# Nanobody replacements against a DinB superfamily protein

A helical glutamate, set among small and nonpolar side chains, marks this site on a DinB superfamily protein from unclassified Phycisphaerae. All structures and binding effects described here are computed, not measured.

Target sequence: MHIAKSGITGSFASLQAVLGQLADVLAALNDEQYVRQPVGVIDGSFGGHVRHCLDHCESLCRGAASGLIDYDQRERGTPVETSRTAALAAIASIERSLAALDDAALTLPLRVTTLLAGDRAAITSDSSLGRELAFVLSHTVHHYALLAAICRTLGVPTPARFGFAPSTISYLDSPACAR

Starting nanobody: QVQLQESGGGLVQAGGSLTLSCAVSGLTFSKYNFGWFRQAPGKEREFVAAIKRFGGSTYYTDSVKGRFTISRDNAKNTVFLQMNSLKPEDTAVYYCAATVLSAIVFIKSAEFMDYWGQGTQVTVSS

Co-folded model of the target and the binder:
Amino acid sequence: MHIAKSGITGSFASLQAVLGQLADVLAALNDEQYVRQPVGVIDGSFGGHVRHCLDHCESLCRGAASGLIDYDQRERGTPVETSRTAALAAIASIERSLAALDDAALTLPLRVTTLLAGDRAAITSDSSLGRELAFVLSHTVHHYALLAAICRTLGVPTPARFGFAPSTISYLDSPACAR
Amino acid sequence: QVQLQESGGGLVQAGGSLTLSCAVSGLTFSKYNFGWFRQAPGKEREFVAAIKRFGGSTYYTDSVKGRFTISRDNAKNTVFLQMNSLKPEDTAVYYCAATVLSAIVFIKSAEFMDYWGQGTQVTVSS
Repeated sequence: MHIAKSGITGSFASLQAVLGQLADVLAALNDEQYVRQPVGVIDGSFGGHVRHCLDHCESLCRGAASGLIDYDQRERGTPVETSRTAALAAIASIERSLAALDDAALTLPLRVTTLLAGDRAAITSDSSLGRELAFVLSHTVHHYALLAAICRTLGVPTPARFGFAPSTISYLDSPACAR
Repeated sequence: QVQLQESGGGLVQAGGSLTLSCAVSGLTFSKYNFGWFRQAPGKEREFVAAIKRFGGSTYYTDSVKGRFTISRDNAKNTVFLQMNSLKPEDTAVYYCAATVLSAIVFIKSAEFMDYWGQGTQVTVSS
């Protein structure tokens, strides 16, 4: 027997929320920390990981308008990797695009171009905006785990559960774990 | 056309109270976070208070904590600022502002507001 659930999640608001967490972490860094290469932690600066996350979010937003996504196509030379101000502006732009969407858009059909094993031509696959939202959210949370590690070496606080996978958060909030 | 229209400003003695109202039209009120900002002569516009769309979380600049209360009435599409124990230093033009952005850093920043009211003057005499 199945009990119907009446809850509504704002699916695009979930990505907005994780971007808001990032914006608040960026406000807690200084400019030197943003571009610093963390010795002995992971490859890439905080800014490099932020740019990678935001490139995916921007591709999702463009895909919502065009019906096409290529996550390997990205604009080079943007200031997001080196400027916290530029990163904050990009986050705000992405959030505004996401705020214009509602859950009816989750079923929007998309075509996604991806490279297979480096020496092959790209293929184009059928997908949906909801499926790609789930991918981008998971990808973003993965990078947040790396950013949390960088923040620990810098002594910079992060929001609670920053970098936690959705399944981990769901388990921690379950009756088996909660009072 | 989006409109944020402030009212309730005026002249008040130090220690007095005022309630500012911001009537909002032309947008989906429930999608927005709202803030109050103020600008004294010769100074930059500064954050005063904000209220988030969900959960009703509120934020205040330190100089007004315990004296000012922001609230929203979703049924009336109105944002309020209750200002108690007013000081001459509170004298400014007060602006209502709105943003869809979710982070504290955005809702406290004039740069990231989507819409602005025209302002209402509050003058606190000593």

Numbering runs sequentially along each chain, without an antibody scheme. Initially the binder's CDR3 loop forms the interface: Ser102 hydrogen-bonds to that glutamate, target Glu95, while binder Asp114 forms a salt bridge with target Arg96. Each variant is compared with the parent sequence, the best design so far.

## 1. Position 101

Changing CDR3 leucine 101 to tyrosine lowers predicted affinity. Either side chain rests against target Ala92, Glu95 and Arg96, but binder Val100 loses target Arg96 and binder Phe106 loses target Ala23. The larger ring may displace its neighbours.

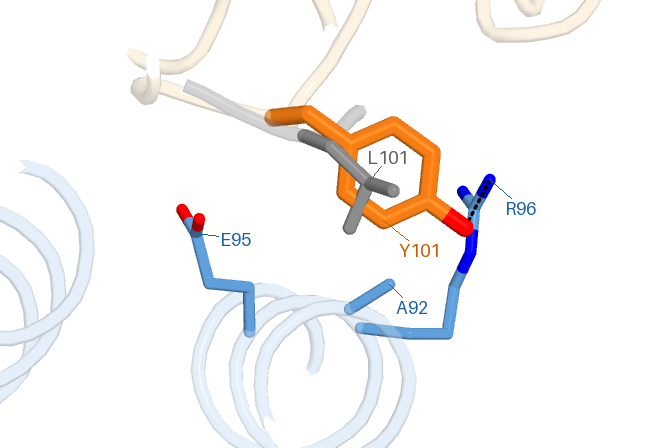
Leucine 101 (gray) to tyrosine (orange), with target Ala92, Glu95 and Arg96 in blue. These views use one predicted model apiece and draw its polar contacts as dashes; only those that persist from model to model count as bonds in the text.

## 2. Position 102

With CDR3 serine 102 to threonine, the variant comes out ahead in the prediction and becomes the parent sequence. Threonine keeps the hydrogen bonds to target Glu95 and the Gln16 backbone and now packs against both residues, probably thanks to its extra methyl group. Binder Phe54 also reaches target Thr9.

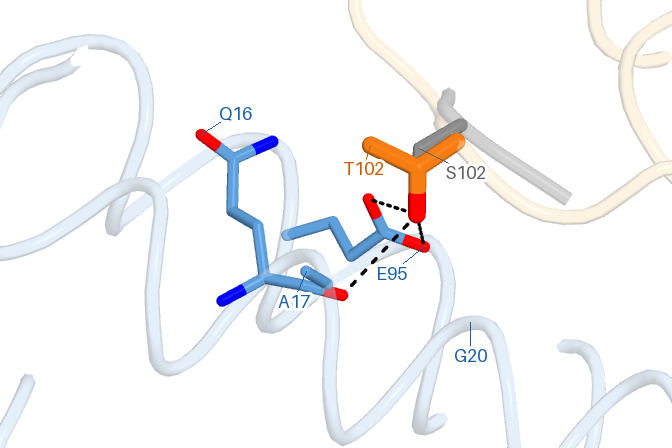
Serine 102 to threonine, beside target Gln16 and Glu95.

## 3. Position 112

Predicted affinity is essentially unchanged by phenylalanine 112 to tyrosine in CDR3, so phenylalanine stays. Both residues contact target Ala92 and hydrogen-bond through their backbone to target Arg96. The hydroxyl appears to add nothing.

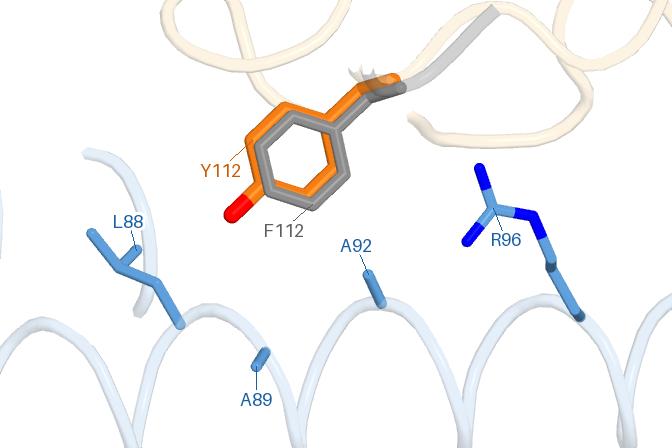
Phenylalanine 112 to tyrosine, near target Ala92 and Arg96.

## 4. Positions 103 and 104

Alanine 103 to phenylalanine and isoleucine 104 to glycine, both in CDR3, give much lower predicted affinity. The ring extends beyond target Gly20 to Gln16, Leu19, Ile91 and Glu95, but glycine gives up the packing and backbone hydrogen bond with target Asp24. Binder Lys31 and Phe54 lose contacts too. Crowding, a more flexible loop or both could be responsible.

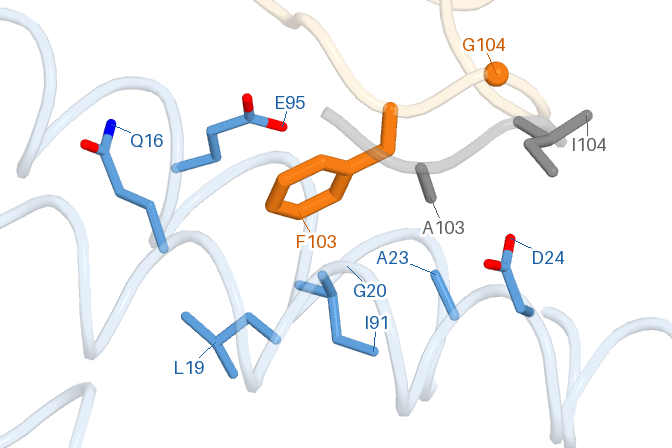
Alanine 103 to phenylalanine and isoleucine 104 to glycine, around target Gly20 and Asp24.

## 5. Position 102

Threonine 102 to arginine falls far behind in the prediction. Arginine lies along target Gln16 and Ala17 and keeps its backbone bond to Glu95, but the side-chain hydrogen bonds to Gln16 and Glu95 disappear. A short hydroxyl seems to suit this spot better than a long, positive side chain, despite the nearby acid.

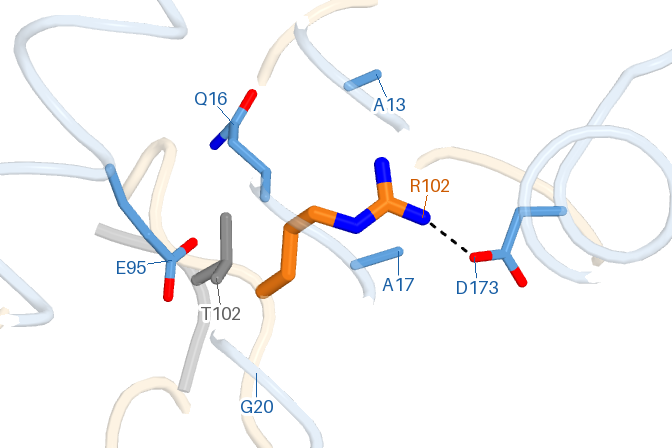
Threonine 102 to arginine, with target Gln16, Ala17 and Glu95.

## 6. Positions 53 and 105

Predicted affinity is higher with arginine 53 to phenylalanine in CDR2 and valine 105 to phenylalanine in CDR3, and both carry forward. Arg53 only grazed the target, and Phe53 makes no stable contact here. Position 105 exchanges target Ala23 for Ala27 and Leu88, and its backbone bonds to Asp24. Covering that nonpolar patch plausibly helps, though neither replacement is tested alone.

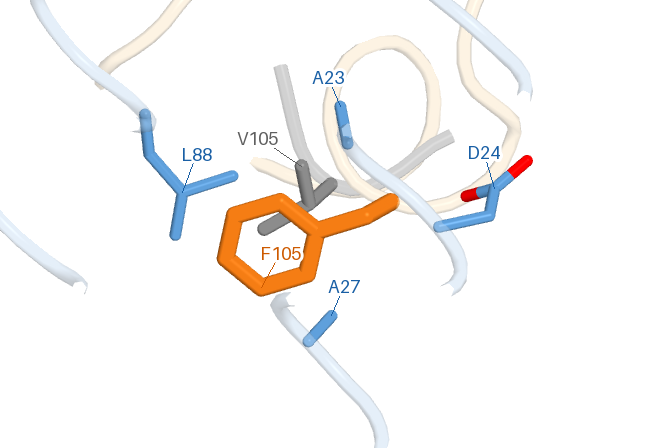
Valine 105 to phenylalanine, by target Asp24, Ala27 and Leu88.

## 7. Position 101

Leucine 101 to isoleucine sharply lowers predicted affinity. The residue keeps target Ala92 and Arg96 but loses Glu95. Although binder Phe54 gains contacts, Phe105 leaves target Leu88, and Phe106 leaves target Ala23 and Ile91. Branching closer to the backbone may unseat the loop.

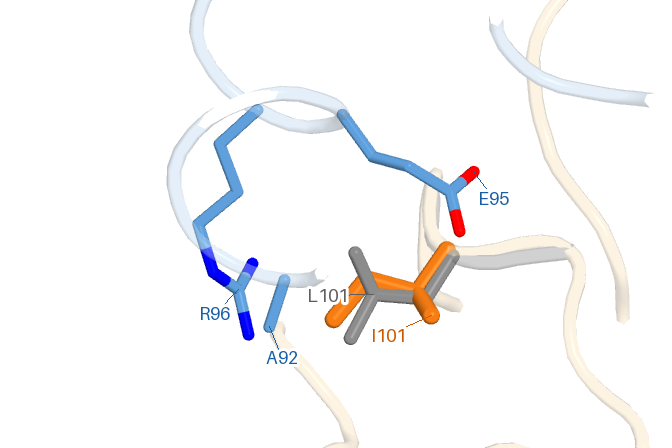
Leucine 101 to isoleucine, with target Ala92, Glu95 and Arg96.

## 8. Positions 55 and 103

The variant combining CDR2 glycine 55 to alanine with alanine 103 to isoleucine comes out far behind in the prediction. Position 55 has no lasting contact either way. Ile103 adds target Leu19 and Glu95 to Gly20, but the binder shifts, and its Val100 loses target Gln16 and Arg96. Bulk at 103 is a plausible cause.

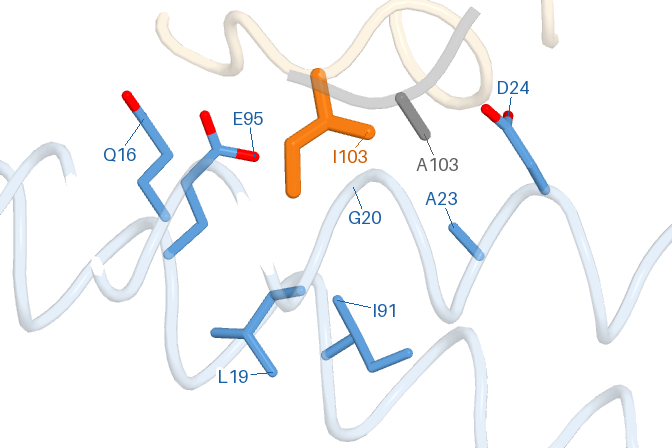
Alanine 103 to isoleucine, near target Leu19, Gly20 and Glu95.

## 9. Positions 30, 103 and 106

Predicted affinity is much lower after serine 30 to valine in CDR1, with alanine 103 to arginine and phenylalanine 106 to tryptophan in CDR3. Val30 meets target Thr9, and Trp106 retains the old ring's partners. Arg103 moves from target Gly20 to Ala23 and forms a salt bridge with Asp24, while binder Phe105 loses target Asp24, Ala27 and Leu88. Either enlarged neighbour might push it aside.

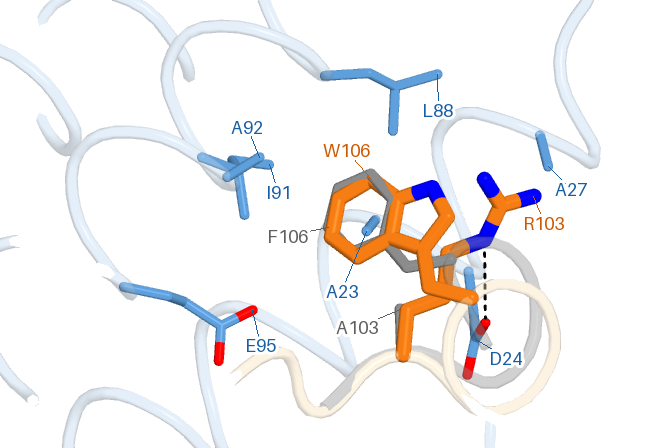
Phenylalanine 106 to tryptophan and alanine 103 to arginine, with target Ala23, Asp24 and Leu88.

## 10. Positions 33, 54 and 103

Together, asparagine 33 to serine in CDR1, phenylalanine 54 to isoleucine in CDR2 and alanine 103 to serine raise predicted affinity, and all enter the parent sequence. Ile54 settles against target Ala13 and Ala17, where phenylalanine had no stable hold. Ser103 stays on target Gly20, and position 33 remains outside the interface. The new nonpolar packing may explain the gain, but its effect is not isolated.

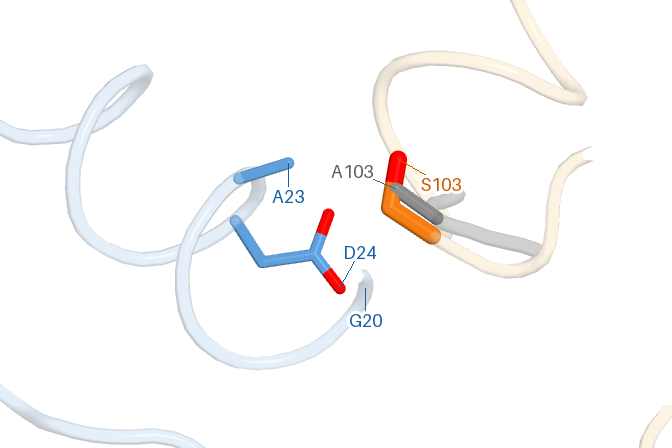
Alanine 103 to serine, beside target Gly20, Ala23 and Asp24.

## 11. Positions 53 and 103

Phenylalanine 53 to histidine plus serine 103 to arginine lands far behind in the prediction. In the parent sequence, Phe53 now touches target Thr9 and Ala13, and Ser103 faces target Gly20. The variant cannot be placed reliably on the target, so its contacts offer no explanation.

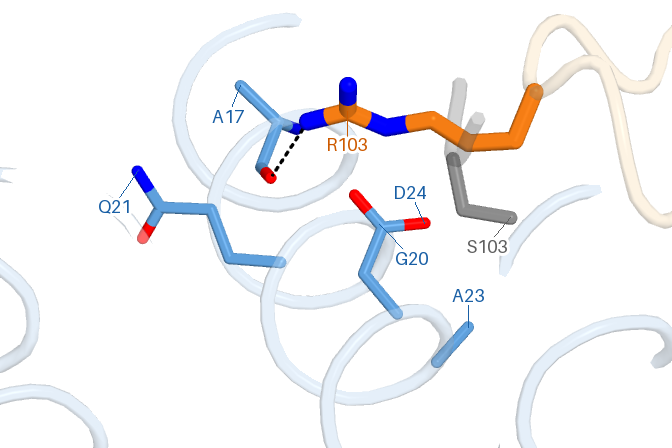
Serine 103 to arginine, with target Gly20 and Asp24.

## 12. Positions 106 and 112

Much lower predicted affinity follows phenylalanine 106 to isoleucine with phenylalanine 112 to isoleucine. Position 106 releases target Ala23, Leu88, Ile91 and Ala92, while 112 loses Ala92 and keeps its backbone bond to Arg96. Binder Thr102 and Ser103 gain hydrogen bonds, which apparently cannot make up for the rings' packing.

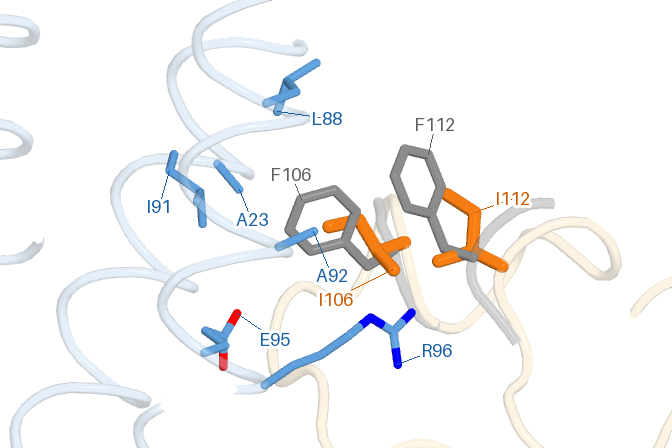
Phenylalanines 106 and 112 to isoleucine, near target Leu88, Ile91, Ala92 and Arg96.

## 13. Position 53

Phenylalanine 53 to tryptophan comes out about level in the prediction and is not kept. The larger ring holds target Ala13 but loses Thr9, suggesting that extra aromatic surface offers little here.

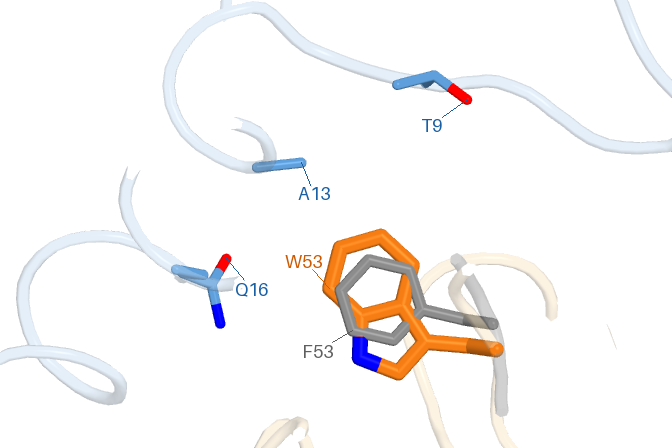
Phenylalanine 53 to tryptophan, by target Thr9, Ala13 and Gln16.

## 14. Positions 100, 106 and 112

Three CDR3 replacements, valine 100 to isoleucine, phenylalanine 106 to leucine and phenylalanine 112 to valine, greatly lower predicted affinity. Ile100 preserves the contacts with target Gln16, Arg96 and Ala99. Leu106, however, merely brushes target Ala23, and Val112 loses target Ala92. The smaller side chains probably lack the rings' reach.

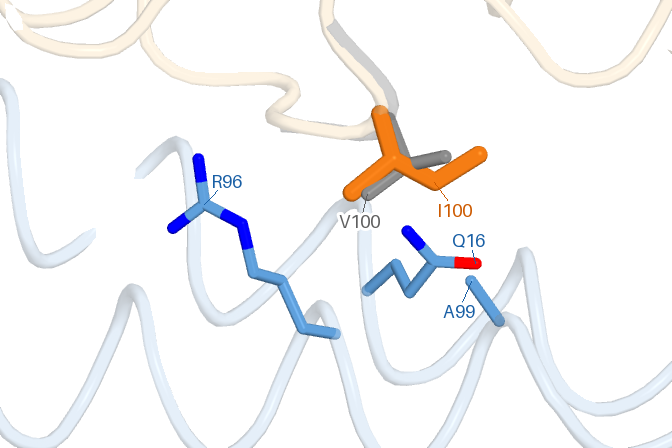
Valine 100 to isoleucine, with target Gln16, Arg96 and Ala99.

## 15. Positions 33, 103 and 112

With serine 33 to threonine, serine 103 to alanine and phenylalanine 112 to glycine, the variant comes out behind in the prediction. Position 33 still makes no stable contact, and 103 still meets target Gly20. Gly112 loses target Ala92 and the bond to Arg96. Binder Ile104 and Phe106 also shed packing, perhaps because glycine loosens the loop.

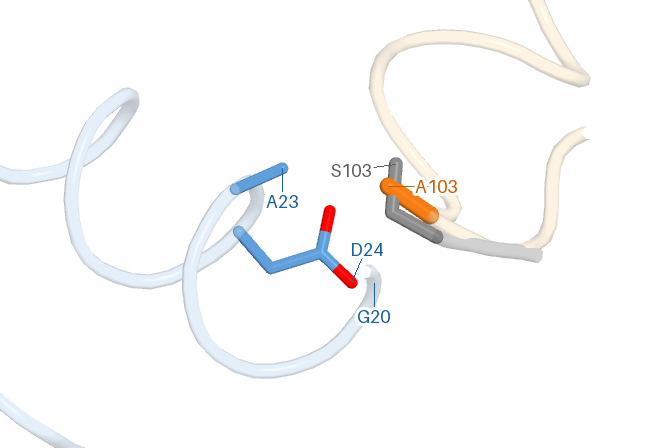
Serine 103 to alanine, near target Gly20, Ala23 and Asp24.

## 16. Positions 103 and 112

Predicted affinity is far lower for serine 103 to proline with phenylalanine 112 to tyrosine. Proline touches target Ala23 as well as Gly20, but Tyr112 loses target Ala92, and binder Leu101 and Phe106 lose some packing. Because tyrosine alone is neutral in an earlier parent sequence, proline's rigid backbone is the likelier cause.

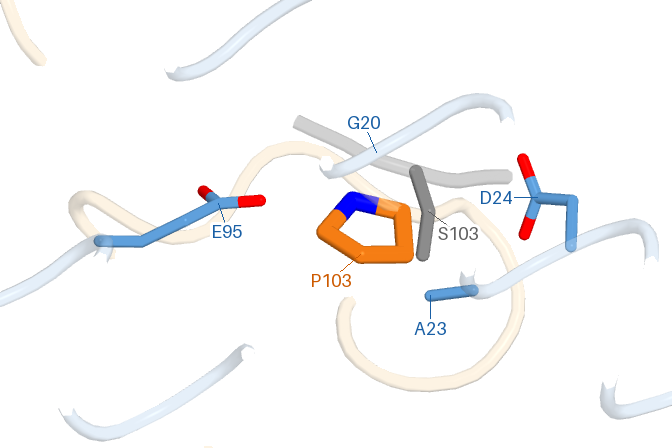
Serine 103 to proline, with target Gly20, Ala23 and Glu95.

## What the predictions favor

The best design is variant 10, whose predicted affinity is much higher than the starting nanobody's and whose interface is confidently modelled. It carries Ser33, Phe53, Ile54, Thr102, Ser103 and Phe105.

Final sequence: QVQLQESGGGLVQAGGSLTLSCAVSGLTFSKYSFGWFRQAPGKEREFVAAIKFIGGSTYYTDSVKGRFTISRDNAKNTVFLQMNSLKPEDTAVYYCAATVLTSIFFIKSAEFMDYWGQGTQVTVSS

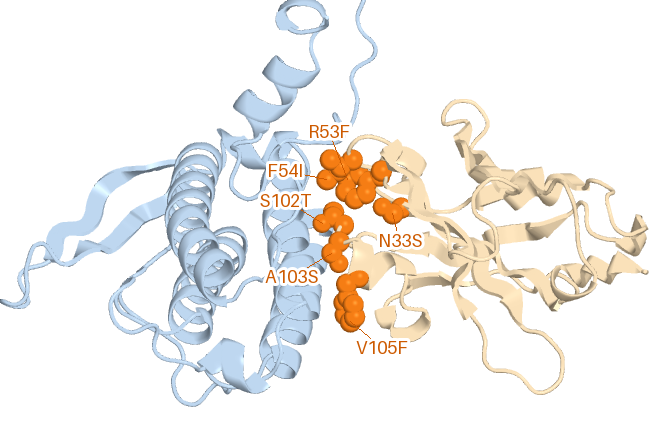
The final complex, with the target pale blue, the binder pale orange and changed side chains as orange spheres.

The predictions favor a CDR3 with a compact polar centre and hydrophobic flanks. In the centre, binder Thr102 bonds to target Gln16 and Glu95, and a small serine or alanine at 103 faces target Gly20. Around them, binder Leu101 and phenylalanines 105, 106 and 112 cover the helices. Binder Val100, Ile104 and Asp114 engage target Gln16, Asp24 and Arg96 respectively. In CDR2, an aromatic residue at 53 and isoleucine at 54 suit the surface around target Ala13.

The predictions disfavor tyrosine or isoleucine at 101 and arginine at 102. On the evidence of combined replacements, they also argue against bulk or proline at 103, glycine at 104, and removing the rings at 106 and 112. A new contact appears to be worth little when it costs the loop its existing fit.